# Binder variants against an Actinomycetes helix-turn-helix regulator

The target was a helix-turn-helix transcriptional regulator from Actinomycetes.

Target sequence: MPSGPRSTGPEPVTDVHDADHRAAPVPLPPEQVMTAAGGLLRALSAPLRIGIVLQLREGPRCVHELVDALGVTQPLVSQHLRVLKSSGVVSSHRQGREMRYELLDGHLLNIVEAAVGHAEEQ

Starting binder sequence: SDNMTDEEWIARQRRVVERRVPGWTAAQILAYIEESETAIAAIRAEIARIENSAEIDEDDIEELEELIGLDKANLVVLKELYEAARQ

Predicted starting complex, target first:
Amino acid sequence: MPSGPRSTGPEPVTDVHDADHRAAPVPLPPEQVMTAAGGLLRALSAPLRIGIVLQLREGPRCVHELVDALGVTQPLVSQHLRVLKSSGVVSSHRQGREMRYELLDGHLLNIVEAAVGHAEEQ
Amino acid sequence: SDNMTDEEWIARQRRVVERRVPGWTAAQILAYIEESETAIAAIRAEIARIENSAEIDEDDIEELEELIGLDKANLVVLKELYEAARQ
């Protein structure tokens, strides 16, 4: 892209009229981006799904490893893995006799860790 | 190093279930059976939905069938444990 591809809000509001008014609105991302972000946050809203994401921090896991770590039933883990996969949080691949799940990227872990860290400070 | 044999995979699935179930009543084991059966039905419905879509992703179907396989392996073990718990 030529120089200036970045969309920014209005230039500094140093006009005298603006100095006497409330702060300017912050530019928003496109609505579809906000909708996708909301979907992601909904996918991360269940305690068990937060737990799954944390278990995947160190690398891929299979279903029974998650069952053992989280202390819940296999159908419940599998159900939540499907939600996480359909929401773009995890991916899966076959390795030998088992499907292994891993985080799609590090941003997903950062989001979960920030939420957990915030909750721990309460 | 060794690839996991069918016997080893089945034994692993049995241990996963057996670690969860100690001290459960027959009713609790039956509820787990019903949960597993419900999960299989839900996954089969999803496979049917994908197969009727304009964009069939065979990797998604294969993954869903693997999840059904895990639930079926659990059911074998759970049904054995249910019969024992009814004694």

All structures and outcomes here were computed, not measured.

## Around target Arg94 and Arg97

With p.Trp9Leu, in the binder's first helix, predicted binding was far poorer than at the start. The tryptophan had rested against target Arg97, and the variant could not be placed reliably. Leucine probably could not replace the broad face that an aromatic ring offers an arginine.

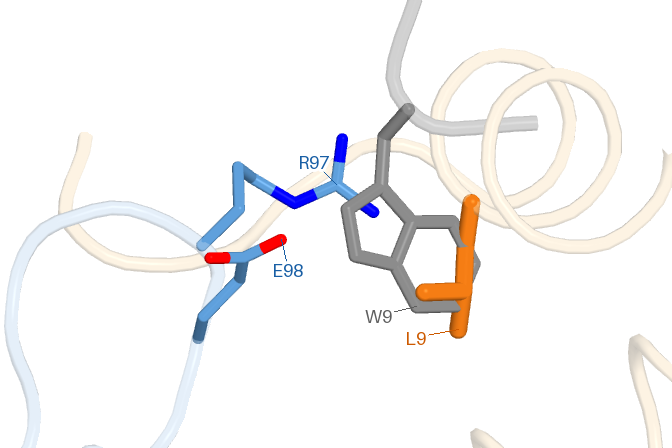
The p.Trp9Leu variant laid onto the earlier pose near target Arg97 and Glu98, with the old side chain gray, the new one orange and target residues blue. Only one of the repeated predictions is pictured each time, with dashes for its possible hydrogen bonds; the discussion ignores those that don't recur across predictions.

For p.Glu62Asp, in helix 3, modelled binding was essentially unchanged. Both acids only grazed target Arg94, so shortening the side chain apparently had little to disturb.

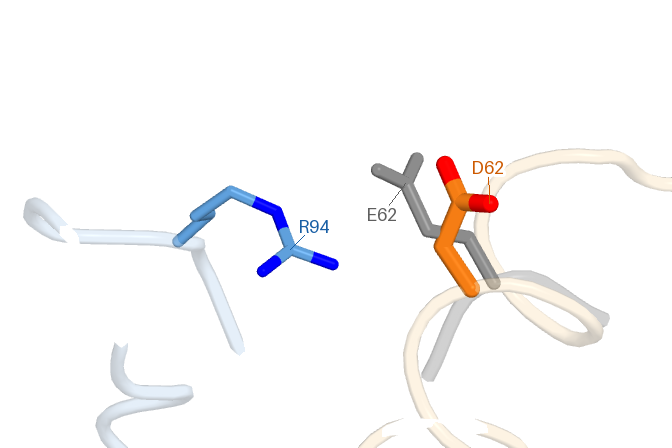
The p.Glu62Asp change beside target Arg94.

## The target surface from Thr73 to Arg82

Following p.Ser36Lys, in helix 2, the target was predicted to be bound far less well. The serine had lain just within reach of target Pro75. A long, charged lysine may not have fitted there, though the variant gave no dependable pose to confirm this.

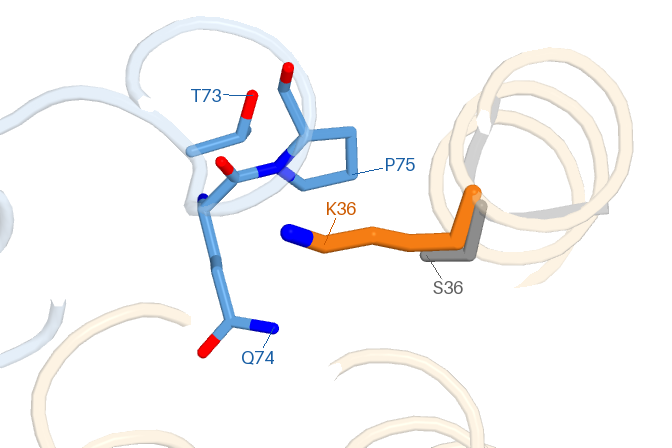
The p.Ser36Lys variant laid onto the earlier pose near target Thr73, Gln74 and Pro75.

Where p.Glu35Asn was made, one position earlier, computed affinity slipped. The glutamate had hydrogen-bonded to target Thr73 and lain against both it and Pro75. The variant's placement was uncertain, but the shorter, neutral amide plausibly could not keep those interactions.

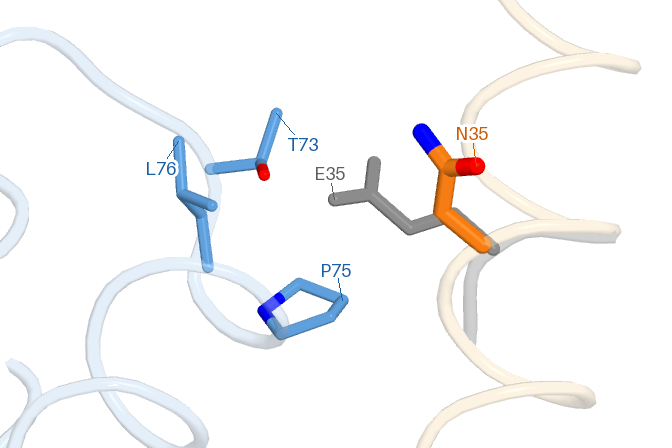
The p.Glu35Asn change with target Thr73, Pro75 and Leu76.

For p.Leu67Gln + p.Asp71Val, in helix 3, the predicted verdict was unfavorable. Binder Leu67 had leaned on target Arg82, and binder Asp71 had hydrogen-bonded to target Gln74. No reliable pose emerged, and either swap of polarity could have been responsible. The starting design remained the current lead.

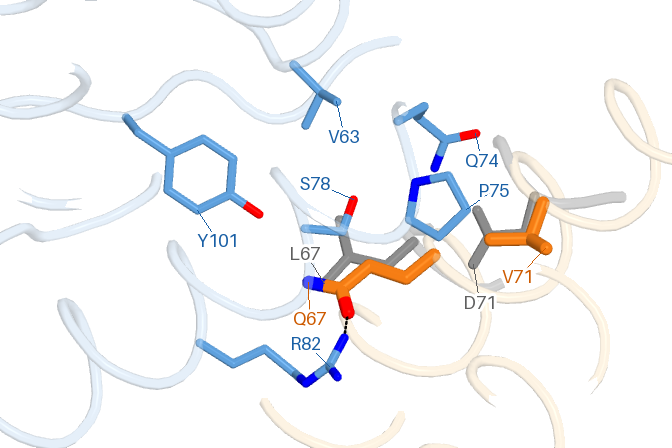
The p.Leu67Gln + p.Asp71Val changes near target Gln74, Ser78 and Arg82.

## The target strands around Arg94 and Met99

When p.Glu66Val was made in helix 3, predicted binding was far better, and this variant became the current lead. The glutamate had lain against target Arg94 and Met99, forming a salt bridge with the arginine. Valine gave up the bridge but touched both residues and also target Glu98. A compact, nonpolar group probably suited this surface better than an acid near another acid. Elsewhere, the binder's Met4 backbone bonded to target Arg97, and binder Trp9 and Ala39 met target Glu98 and Pro75, respectively, although binder Glu63 lost its hydrogen bond to target Ser92.

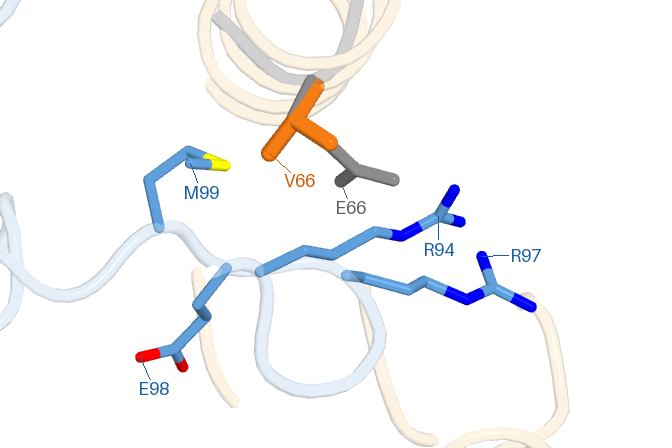
The p.Glu66Val change among target Arg94, Arg97, Glu98 and Met99.

For p.Asp2Glu, in the binder's N-terminal loop, computed binding stayed level with the current lead. Either acid merely brushed target Gly96, suggesting a peripheral position.

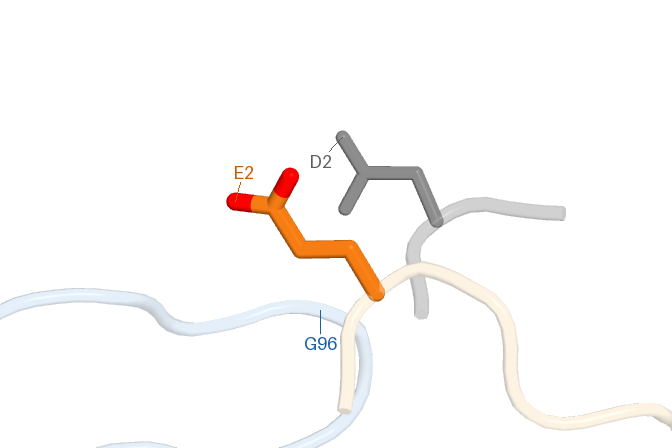
The p.Asp2Glu change beside target Gly96.

Following p.Arg12Asn + p.Glu62Tyr, in helices 1 and 3, the target was expected to be bound far more weakly. In the current lead, binder Arg12 formed a salt bridge with target Glu98, as did binder Glu62 with target Arg94. Asparagine made no lasting contact, while tyrosine hydrogen-bonded to target Arg94 and touched Met99. Losing the charge pairs probably outweighed those additions, but the step did not separate the changes.

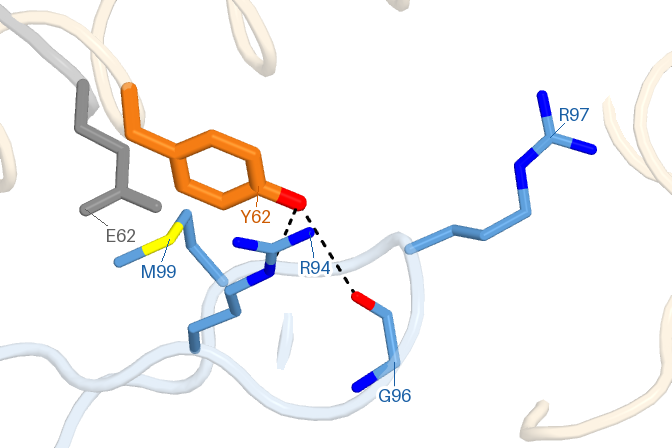
The p.Glu62Tyr change with target Arg94, Gly96, Arg97 and Met99.

## The target loop leading into Gln74 and Pro75

Where p.Asn74Asp was made in helix 3, predicted affinity was preserved. Target Gln74 lost its hydrogen bonds to this residue, to binder Asp71 and to the backbone of binder Leu70, which now rested against it instead. Those bonds seemed dispensable, or were offset by the new packing.

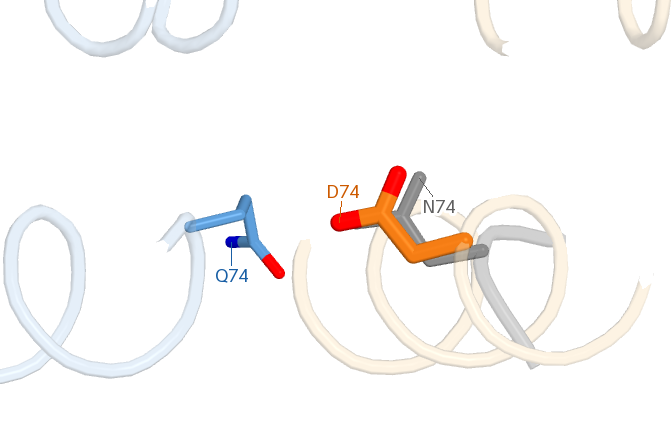
The binder's p.Asn74Asp change beside target Gln74.

On p.Asp2Gln + p.Glu35Val, in the N-terminal loop and helix 2, the computed verdict was unfavorable. The glutamine held no stable contact, and valine kept target Pro75 but lost both the hydrogen bond and the packing with Thr73. Given the earlier asparagine result, binder position 35 was the likelier cause.

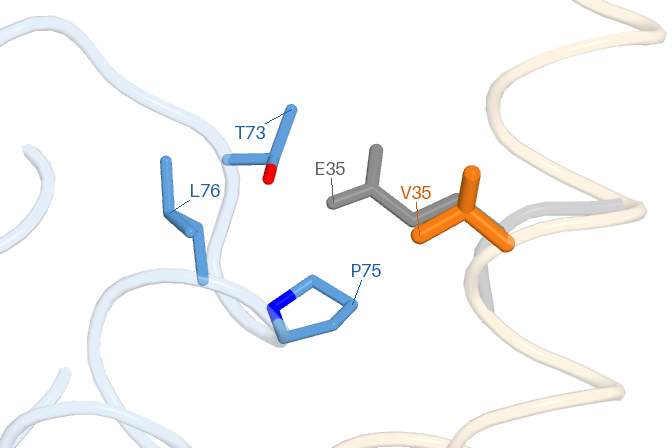
The p.Glu35Val change with target Thr73, Pro75 and Leu76.

When p.Arg20Ala + p.Ile43Tyr was introduced in helices 1 and 2, predicted binding was better, and both changes were carried forward. The arginine had hydrogen-bonded to the backbone of target Gly71 and Val72, whereas alanine made no persistent contact. Tyrosine skimmed target Pro75, Ser78, Gln79 and Arg82, which isoleucine had not engaged. The contacts did not explain the gain, and neither change could be credited alone.

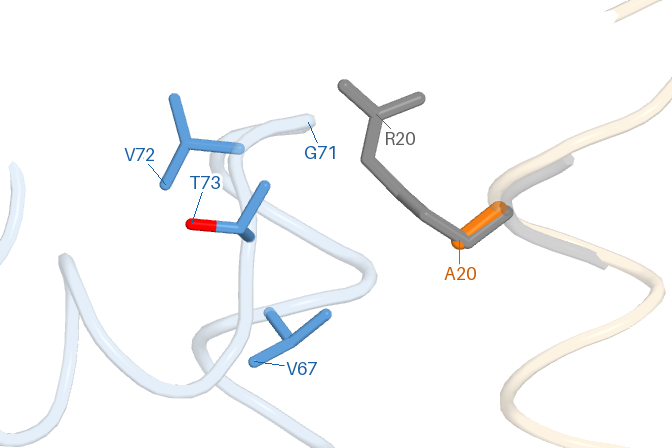
The p.Arg20Ala change near target Val67, Gly71, Val72 and Thr73.

## The surface facing binder helix 3

For p.Glu62Asp, now made in the new current lead, modelled binding again held steady. Aspartate lost the glutamate's packing against target Arg94 but kept the salt bridge, suggesting that charge mattered more than length.

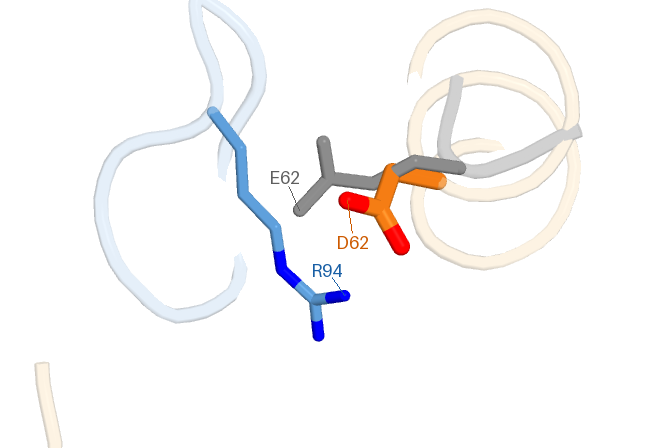
The p.Glu62Asp change next to target Arg94.

Following p.Met4Gln + p.Val66Tyr, in the N-terminal loop and helix 3, the target was predicted to be bound less well than by the current lead. Binder residue 4 lost its backbone hydrogen bond to target Arg97. Tyrosine added hydrogen bonds to target Glu98 and the Met99 backbone but gave up valine's contact with Arg94, while binder Trp9 parted from target Glu98. The ring may have been too bulky, although the loop change could also have contributed.

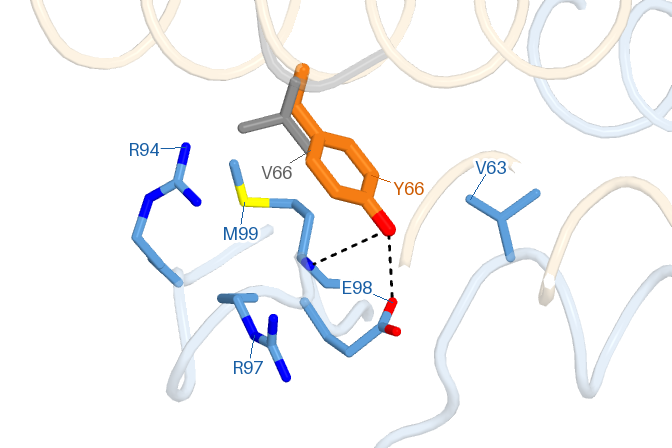
The p.Val66Tyr change among target Val63, Arg94, Arg97, Glu98 and Met99.

Where p.Tyr43Gln + p.Glu63Trp was made, in helices 2 and 3, computed affinity fell sharply. Glutamine lost only the tyrosine's glancing contacts. Binder Glu63, however, had formed salt bridges with target Arg82 and Lys85. Tryptophan kept a hydrogen bond to target Tyr101 and much of the packing, but could not pair with those charges. Binder Asp60 and Leu64 also let go of target Arg82, so disruption at this basic patch was the likelier explanation.

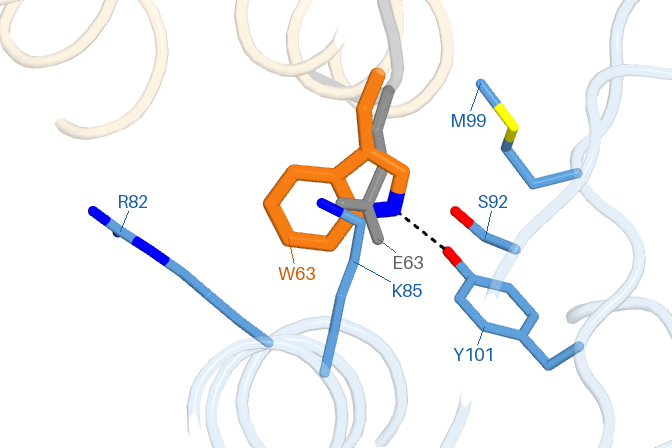
The p.Glu63Trp change among target Arg82, Lys85, Ser92, Met99 and Tyr101.

For p.Leu70Thr, further along helix 3, the predicted verdict was neutral. Leucine had touched target Val63 and bonded through its backbone to target Gln74. Threonine simply lay against that glutamine, which also lost its bond to binder Asp71. Again, this polar network appeared forgiving.

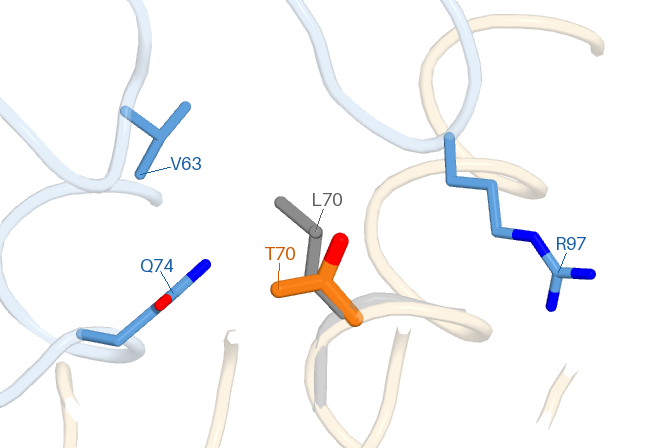
The p.Leu70Thr change with target Val63, Gln74 and Arg97.

## The surface facing binder helices 1 and 2

With p.Ala20Leu, in helix 1, predicted binding was better, and the variant became the current lead. Leucine settled against target Gly71, Val72 and Thr73, which alanine had not engaged, and binder Leu70 gained packing against target Gln74. A nonpolar side chain of this length probably covered the loop without the cost of partly burying arginine's charge.

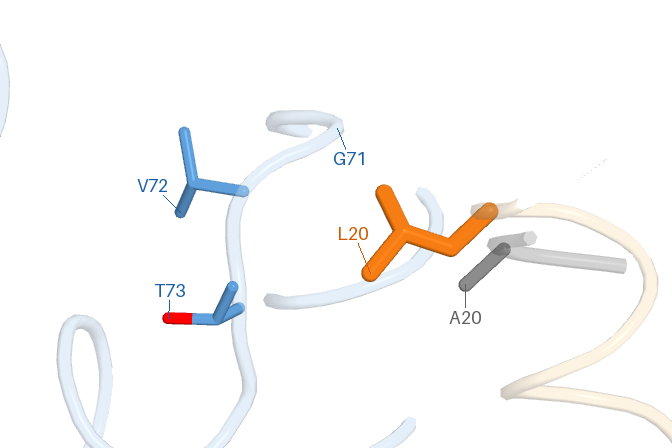
The p.Ala20Leu change beside target Gly71, Val72 and Thr73.

For p.Tyr43Gln alone, in helix 2, expected binding was about the same. Faint contacts with target Pro75, Ser78 and Gln79 disappeared, while binder Ala39 regained its contact with the proline. The ring thus seemed unnecessary, which pointed further to p.Glu63Trp as the cause of the earlier large loss.

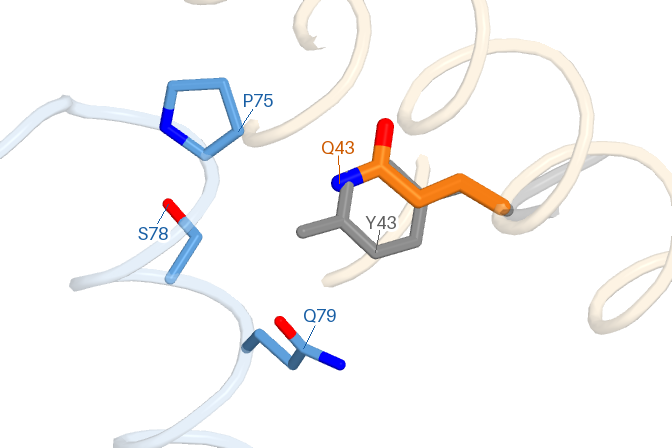
The p.Tyr43Gln change near target Pro75, Ser78 and Gln79.

Following p.Trp9Phe, in helix 1, the target was predicted to be bound about as well as by the current lead. Phenylalanine stayed against target Arg97 but lost His64 and Glu98, and binder Gln13 also left that histidine. Set beside the leucine variant, this suggested that an aromatic face on the arginine was what counted.

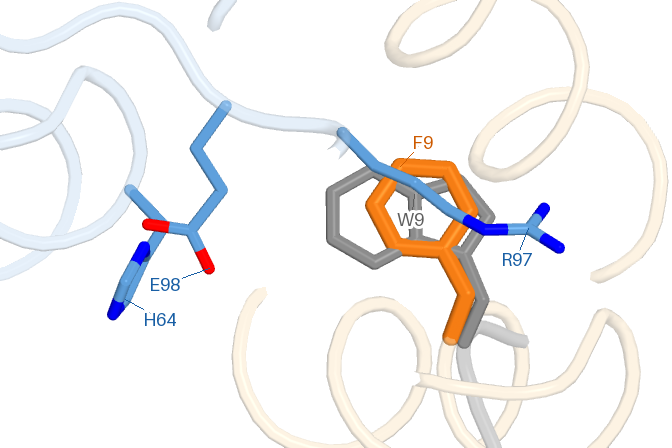
The p.Trp9Phe change with target His64, Arg97 and Glu98.

## The whole interface

The best design carried p.Arg20Leu + p.Ile43Tyr + p.Glu66Val. Its interface was modelled with confidence, and its predicted binding was far better than that of the start.

Final binder sequence: SDNMTDEEWIARQRRVVERLVPGWTAAQILAYIEESETAIAAYRAEIARIENSAEIDEDDIEELEVLIGLDKANLVVLKELYEAARQ

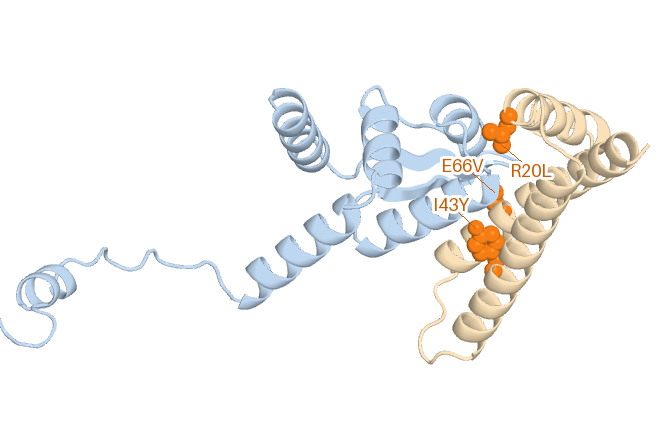
The final complex, with the target pale blue, the binder pale orange and side chains that differ from the start as orange spheres.

The predictions favored a compact nonpolar residue at binder position 66, against target Arg94, Glu98 and Met99, and leucine at binder position 20, over the target's Gly71 to Thr73 loop. They also favored an aromatic ring at binder position 9, facing target Arg97, and glutamate at binder position 35, reaching target Thr73.

Charge pairing appeared to matter too, although the evidence came largely from combined changes. Binder Glu63 matched target Arg82 and Lys85, binder Arg12 matched target Glu98, and either acid at binder position 62 served target Arg94. Binder positions 2, 43, 70 and 74 tolerated the single changes tried.

In the binder, the predictions disfavored leucine at 9, lysine in place of the small Ser36, short neutral residues at 35 and glutamate at 66. Less certainly, they argued against large aromatics at 63 or 66, and against replacing Leu67 and Asp71 together.